# Side-chain recognition between a minibinder and cytidine deaminase

The starting design was a minibinder of 92 residues in four helices, with its first two helices laid against a helix of the target, cytidine deaminase from Cucujiformia.

Target sequence: MSSSDPTSANVVKFASLDSETQALLRQATASRLFAYCPYSKFQVGAAVATTTGAIFGGCNIENSAYTVGICAERTALAKAISEGFQSFKAVAVIGNQENVYTTPCGACRQFMSEYGNMKIFISKSDLEHVFVTDLGQLLPHQFQSPTINQ

Starting design: QSESEIMDEIFDELIELARILLKQGANEDTRQLIRQLINALLYDYDPEELMELIKKIAEKFMEASGDDDDAEEVAKLLAKIVKKFAELHELQ

Predicted complex (target, then binder):
Amino acid sequence: MSSSDPTSANVVKFASLDSETQALLRQATASRLFAYCPYSKFQVGAAVATTTGAIFGGCNIENSAYTVGICAERTALAKAISEGFQSFKAVAVIGNQENVYTTPCGACRQFMSEYGNMKIFISKSDLEHVFVTDLGQLLPHQFQSPTINQ
Amino acid sequence: QSESEIMDEIFDELIELARILLKQGANEDTRQLIRQLINALLYDYDPEELMELIKKIAEKFMEASGDDDDAEEVAKLLAKIVKKFAELHELQ
Repeated sequence: MSSSDPTSANVVKFASLDSETQALLRQATASRLFAYCPYSKFQVGAAVATTTGAIFGGCNIENSAYTVGICAERTALAKAISEGFQSFKAVAVIGNQENVYTTPCGACRQFMSEYGNMKIFISKSDLEHVFVTDLGQLLPHQFQSPTINQ
Repeated sequence: QSESEIMDEIFDELIELARILLKQGANEDTRQLIRQLINALLYDYDPEELMELIKKIAEKFMEASGDDDDAEEVAKLLAKIVKKFAELHELQ
């Protein structure tokens, strides 16, 4: 079974996570509240942790031309990168879908892959259970070009 | 009840408060006060600062809402948050 799927082995209680990871998930939960999503009405929050421990939150920002919108994960990373950070260790994603965890979309997985592997923590806003994975599990055999890893 | 459990409950109540205020179309001043309160809770953890921000949010809400049904719910949430800060102080 792929560890990219939620199972009892990779879903843990929020309370069992360390304080740094809890802070990341809480930032994503808070950031979700500011989403601009009049078209889907589906709020998503995200937060990224730099390798130095700084945390940046983001939310989805929709547009009437749907391809112009930006996901919560990319919003969070864009803020961190705009502050001069380029090394990341974890991302949290919060969304309230009924029977599934709100995993990053393919575009966001590719965007994150530019910065290497990172832990990914996915939960609902009640922060009871957390799906723990990493980018390598969610984007196997990622695209690489000769100019990306110079 | 541990300090960590009380803080989790404060976070939950604050998120619910923020959800209500933002859903009803909080103005920019109120939105920024909510952001400041959440940030202070997540990172600074200073009870006096948090209470001062809560007071400012309550004042802004009362100025905007008047007799709104949400006013009663917001008041109940503010009271719960204040009570939990008092409980937290007793543990420290």

Along binder helix 1, Asp8 formed a salt bridge with target Arg26, while Phe11 lay against target Arg26 and Thr29. Binder Ile15, Arg19 and Leu22 covered a nonpolar patch made by target Ala30, Leu33 and Phe34. From helix 2, Ile38 met target Ala30, Leu42 rested on target Arg26 and Gln27, and Tyr43 hydrogen-bonded to that glutamine.

All structures, and all verdicts on whether a mutation helped binding, came from computation rather than measurement. Each step began from the baseline, the best design up to that point.

## Step 1: Isoleucine 15 to methionine, asparagine 39 to glutamate, glutamate 59 to aspartate

Binder Ile15 touched target Ala30 and Leu33, whereas Asn39 and Glu59 had no lasting contact. The combination was computed to be favorable and became the baseline. Met15 lay on target Thr29 and Ala30, and binder Arg35 gained contact with target Phe34. Flexible, unbranched methionine may have followed the helix surface better, although its contribution was not isolated.

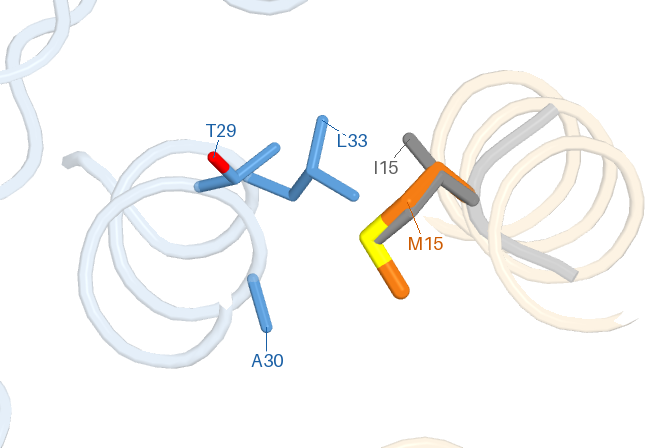
Isoleucine 15 to methionine beside target Thr29, Ala30 and Leu33, with the old side chain gray, the new one orange and target residues blue. Here and below, any dashes link polar atoms that lie close in one sampled model; a bond that most other predictions lack is treated as absent in the text.

## Step 2: Phenylalanine 11 to histidine, methionine 15 to lysine

Together, binder Phe11 and Met15 covered target Arg26, Thr29 and Ala30. Their replacement was computed to be strongly unfavorable, and the binder could not be placed reliably. Polar side chains probably suited this largely carbon-lined contact poorly, since burying them costs hydration.

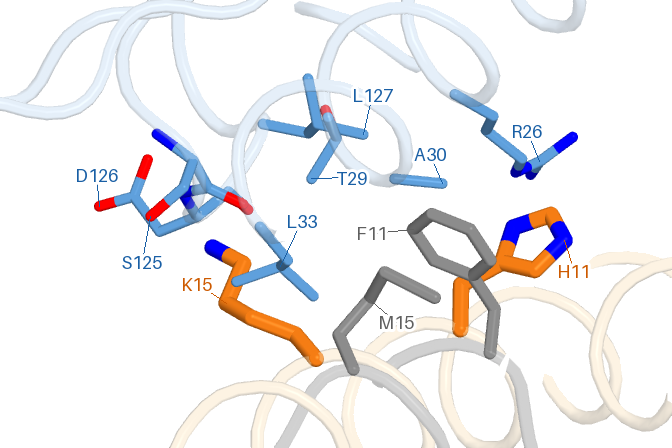
Phenylalanine 11 to histidine and methionine 15 to lysine, overlaid on the earlier pose near target Arg26, Thr29, Ala30 and Leu33.

## Step 3: Arginine 31 to tyrosine

Binder Arg31 only grazed target Phe34. The mutation was computed to be unfavorable and was dropped. Tyr31 did settle against that ring, and target Leu33 exchanged its contact with binder Arg19 for one with Met15. These contacts did not explain the setback, but showed that an added aromatic contact need not improve a prediction.

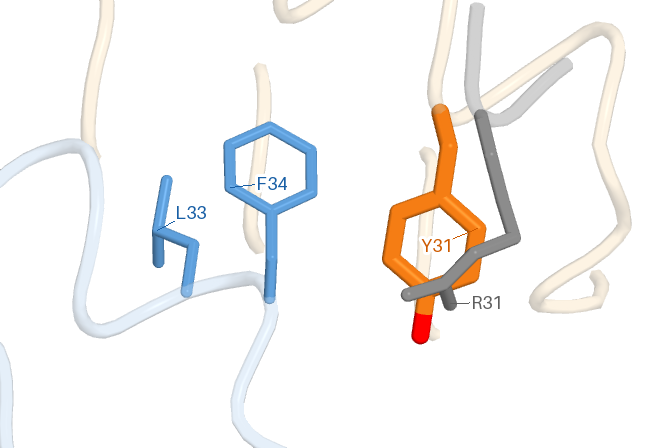
Arginine 31 to tyrosine beside target Leu33 and Phe34.

## Step 4: Glutamate 13 to serine, glutamine 32 to arginine, leucine 91 to methionine

None of these binder residues engaged the target consistently. The set was computed to be neutral, so the baseline stood. The new side chains likewise found no partners, which probably explained the outcome, though binder Leu42 lost touch with target Gln27.

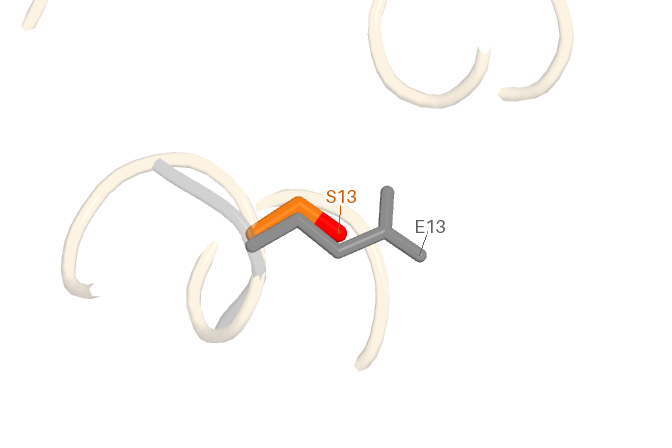
Glutamate 13 to serine, with no target residue close enough to draw.

## Step 5: Leucine 41 to phenylalanine

Binder Leu41, in helix 2, had no persistent target contact. Phenylalanine here was computed to be favorable and was carried forward. It made no steady contact either, but target Leu33 now met binder Met15 in place of Arg19. The same exchange had accompanied a loss in step 3, so it was an insufficient explanation. The larger ring may have adjusted packing within the binder.

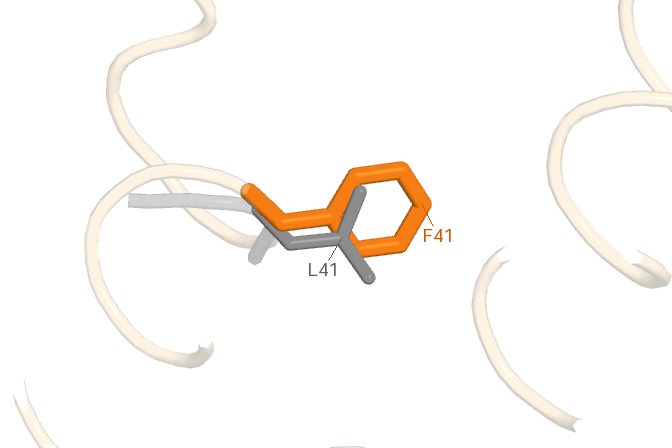
Leucine 41 to phenylalanine, with no target residue in range.

## Step 6: Aspartate 8 to serine, phenylalanine 11 to leucine, arginine 31 to lysine

Binder Asp8 paired with target Arg26, Phe11 covered target Arg26 and Thr29, and Arg31 brushed target Phe34. Computed to be highly unfavorable, the variant yielded no dependable binding arrangement. Removing both the negative charge and the ring around target Arg26 was a plausible cause.

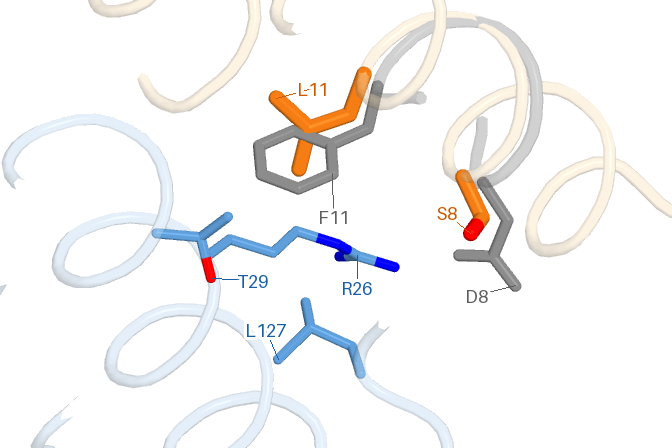
Aspartate 8 to serine and phenylalanine 11 to leucine, overlaid on the earlier pose near target Arg26, Thr29 and Leu127.

## Step 7: Phenylalanine 11 to glutamine

The binder ring lying on target Arg26 and Thr29 was now changed alone. The effect was computed to be strongly unfavorable. Gln11 still touched target Arg26 and even hydrogen-bonded to it, but no longer covered Thr29, and binder Met15 lost target Leu33. A hydrogen bond apparently could not replace the broad nonpolar face of the ring.

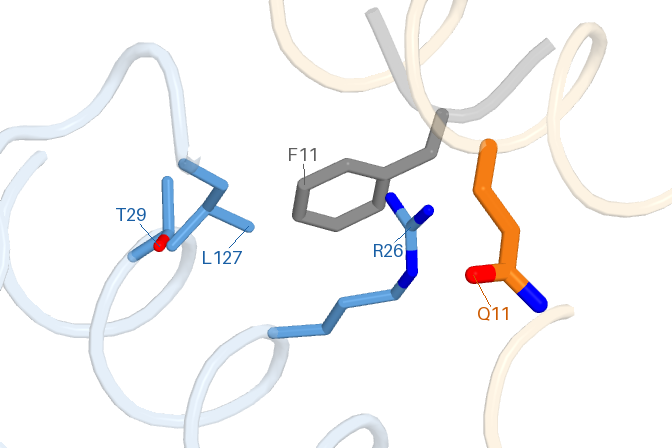
Phenylalanine 11 to glutamine beside target Arg26, Thr29 and Leu127.

## Step 8: Aspartate 8 to glutamate, arginine 31 to tyrosine, leucine 42 to phenylalanine

Binder Asp8 and Leu42 both engaged target Arg26, with Leu42 also on target Gln27, while Arg31 skimmed target Phe34. The trio was computed to be very unfavorable, and no trustworthy complex emerged. Tyr31 had already been detrimental alone; a longer acid and a bulkier residue 42 may also have crowded the site.

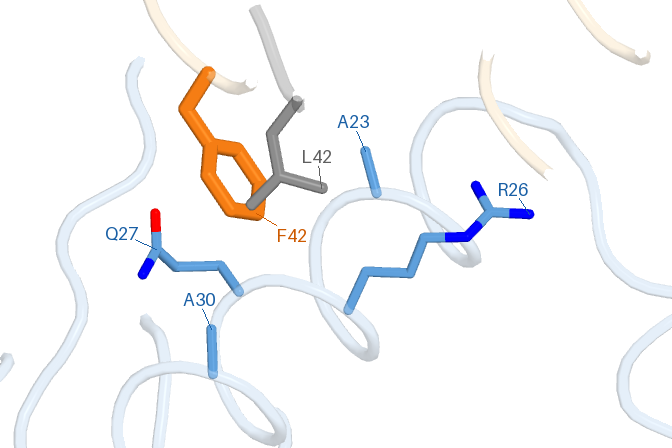
Leucine 42 to phenylalanine beside target Ala23, Arg26, Gln27 and Ala30.

## Step 9: Arginine 35 to lysine, leucine 42 to isoleucine

Binder Arg35 leaned on target Phe34, and Leu42 on target Arg26 and Gln27. This pair was computed to be favorable, and both mutations entered the baseline. Lys35 scarcely reached target Phe34, but Ile42 kept the leucine's partners and added target Ala23. Binder Phe11 also gained target Leu127, and Tyr43 gained target Ile55. Isoleucine's different branching may have allowed closer seating, though neither mutation was tested alone.

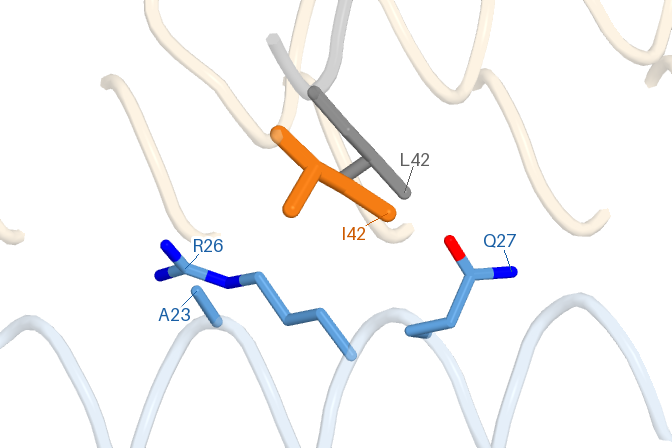
Leucine 42 to isoleucine beside target Ala23, Arg26 and Gln27.

## Step 10: Alanine 64 to asparagine

Binder Ala64, in helix 3, had no regular target partner. The mutation was computed to make little difference and was not retained. Asn64 remained away from the interface, presumably the reason, although binder Tyr43 gained packing against target Gln27.

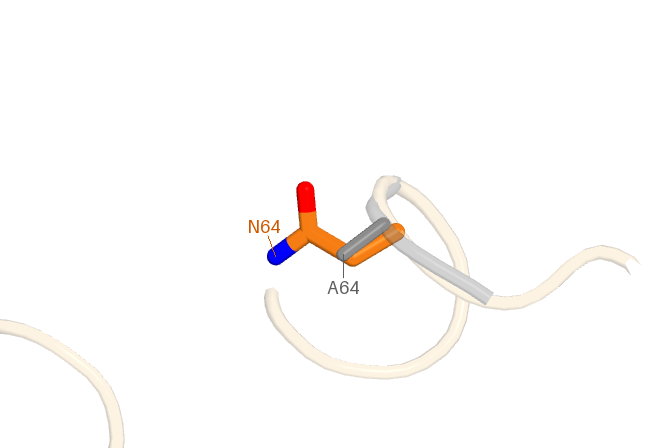
Alanine 64 to asparagine, with no target residue nearby.

## Step 11: Methionine 7 to glutamate, phenylalanine 11 to tyrosine

Binder Met7 lightly touched target Arg26, while Phe11 contacted target Arg26, Thr29 and Leu127. Together the mutations were computed to be unfavorable. Glu7 stayed marginal and formed no salt bridge. Tyr11 kept target Arg26 and Thr29 and hydrogen-bonded to the arginine's backbone, but lost Leu127. Accommodating the hydroxyl may have shifted the ring, though Glu7 could have shared the blame.

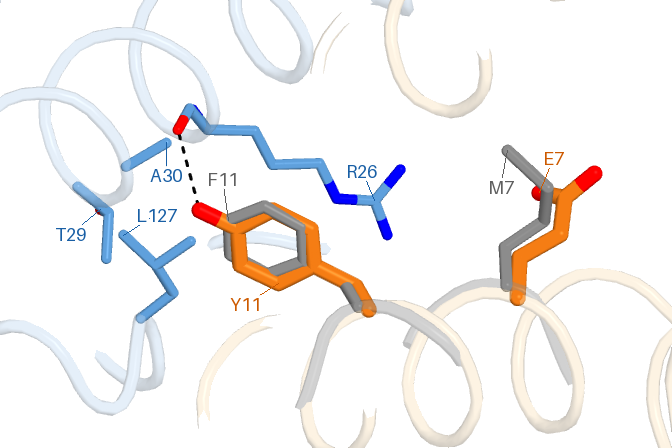
Methionine 7 to glutamate and phenylalanine 11 to tyrosine beside target Arg26, Thr29, Ala30 and Leu127.

## Step 12: Lysine 80 to glutamate

Binder Lys80, in helix 4, made no sustained target contact. Reversing its charge was computed to be neutral, leaving the baseline unchanged. Glu80 also lacked a partner and was probably too distant to matter.

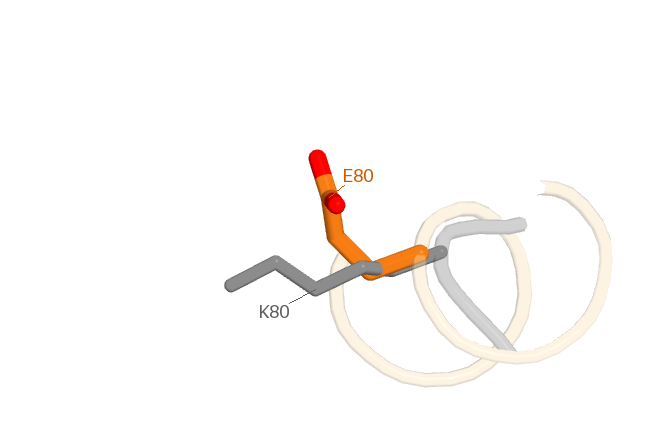
Lysine 80 to glutamate, with no target residue near enough to show.

## Step 13: Glutamate 13 to serine, aspartate 29 to glutamate, isoleucine 54 to valine

These residues, in binder helices 1, 2 and 3, all lacked stable target contacts. The computed result was essentially unchanged, and none of the mutations was kept. The replacements stayed out of the interface, which likely accounted for the tolerance.

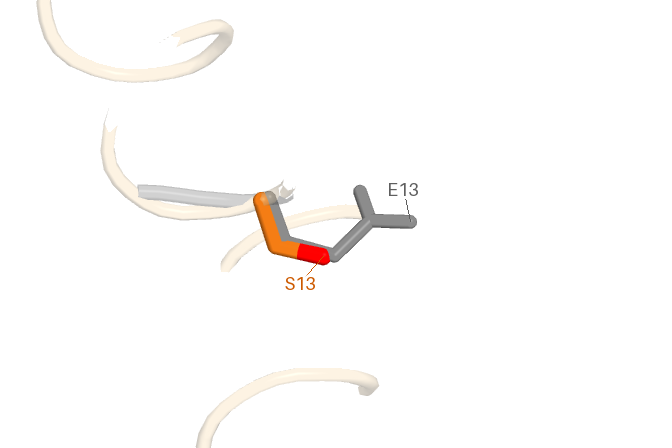
Glutamate 13 to serine, with no target residue within drawing distance.

## Step 14: Methionine 7 to phenylalanine, phenylalanine 11 to leucine, leucine 22 to tryptophan

Binder Met7 grazed target Arg26, Phe11 met target Arg26, Thr29 and Leu127, and Leu22 covered target Leu33 and Phe34. The changes were computed to be severely unfavorable, leaving the binder's position uncertain. As in step 6, leucine may have been a poor substitute for the flat ring, and tryptophan may have been too large.

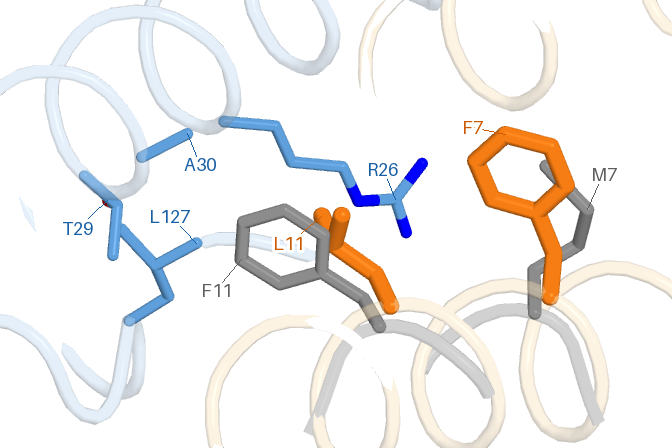
Methionine 7 to phenylalanine and phenylalanine 11 to leucine, overlaid on the earlier pose near target Arg26, Thr29, Ala30 and Leu127.

## Step 15: Aspartate 8 to alanine, leucine 22 to methionine, glutamate 39 to glutamine

Binder Asp8 bridged to target Arg26, Leu22 lay on target Leu33 and Phe34, and Glu39 just reached target Gln27. This set was computed to be unfavorable by a wide margin. Ala8 lost the salt bridge, Met22 retained only target Phe34, and Gln39 remained peripheral. Binder Tyr43 gained packing on target Gln27, but binder Lys35 came near target Lys79. Lost attraction, thinner packing and repulsion between the lysines could each have contributed.

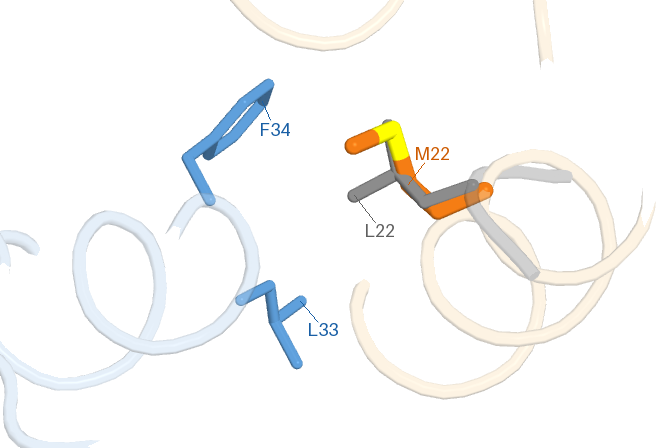
Leucine 22 to methionine beside target Leu33 and Phe34.

## Step 16: Alanine 18 to asparagine

Binder Ala18 made only glancing contact with target Leu33. This single mutation was computed to be strongly unfavorable, with no reliable docking geometry. The alanine probably occupied a tight, nonpolar space that could neither fit an amide nor satisfy its hydrogen bonds.

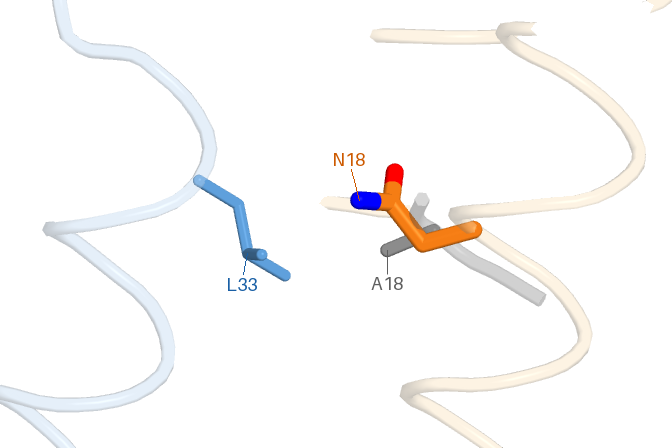
Alanine 18 to asparagine beside target Leu33.

## Step 17: Phenylalanine 11 to tyrosine, glutamate 39 to glutamine, isoleucine 42 to tyrosine

Binder Phe11 touched target Arg26, Thr29 and Leu127, Glu39 brushed target Gln27, and Ile42 spanned target Ala23, Arg26 and Gln27. The variant was computed to be highly unfavorable, and its contacts could not be assigned with confidence. Tyr11 had already appeared in a losing variant, and a ring at position 42 may again have been too bulky.

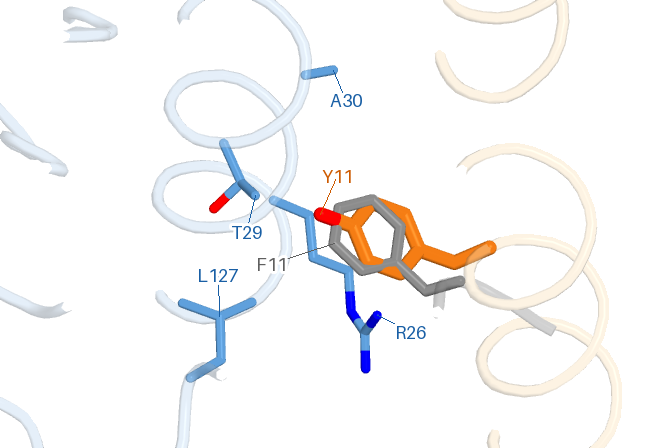
Phenylalanine 11 to tyrosine beside target Arg26, Thr29, Ala30 and Leu127.

## Step 18: Methionine 7 to aspartate, phenylalanine 11 to glutamate, isoleucine 42 to asparagine

Binder Phe11 and Ile42 pressed on target Arg26 and its neighbors, with Met7 at the fringe. Replacing them was computed to be very unfavorable, and no well-defined complex resulted. Extra acids near the arginine apparently could not compensate for the lost nonpolar surface.

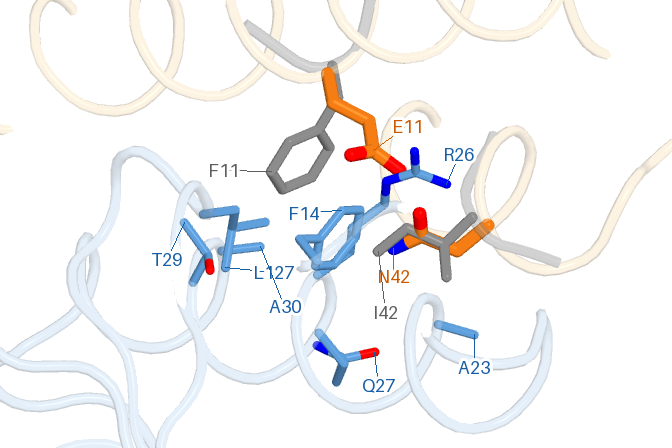
Phenylalanine 11 to glutamate and isoleucine 42 to asparagine, overlaid on the earlier pose near target residues including Ala23, Arg26, Gln27 and Thr29.

## The final design and what the target favored

The best design was the baseline from step 9, carrying Met15, Lys35, Glu39, Phe41, Ile42 and Asp59. It was computed to be far more favorable than the start, with a confidently predicted interface.

Final design: QSESEIMDEIFDELMELARILLKQGANEDTRQLIKQLIEAFIYDYDPEELMELIKKIADKFMEASGDDDDAEEVAKLLAKIVKKFAELHELQ

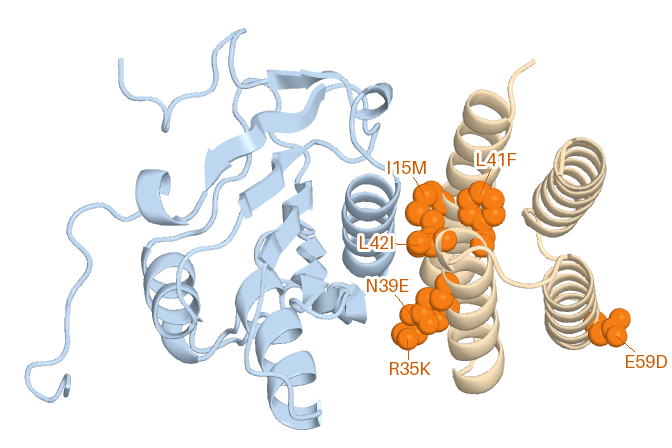
The whole final complex, with the target pale blue, the binder pale orange and side chains that differ from the start as orange spheres.

The predictions favored a binder that surrounded target Arg26 with an aspartate at position 8 for the salt bridge, a phenylalanine at 11 that also reached target Thr29 and Leu127, and an aliphatic side chain at 42, isoleucine in the best design. Binder Tyr43 added a hydrogen bond to target Gln27 and contact with Ile55. Toward target Ala30, Leu33 and Phe34, the preferred binder surface was nonpolar, with methionine at 15, a small alanine at 18 and leucine at 22. Phenylalanine at 41 helped without steady target contact.

The predictions disfavored glutamine at binder position 11, asparagine at 18 and tyrosine at 31, each tested alone. Every combination that replaced Asp8, Phe11 or Leu22, or put an aromatic or polar residue at 42, also lost ground, although individual blame was less certain. Overall, the models favored close-fitting nonpolar surfaces around the salt bridge over hydrogen bonds gained at the expense of packing.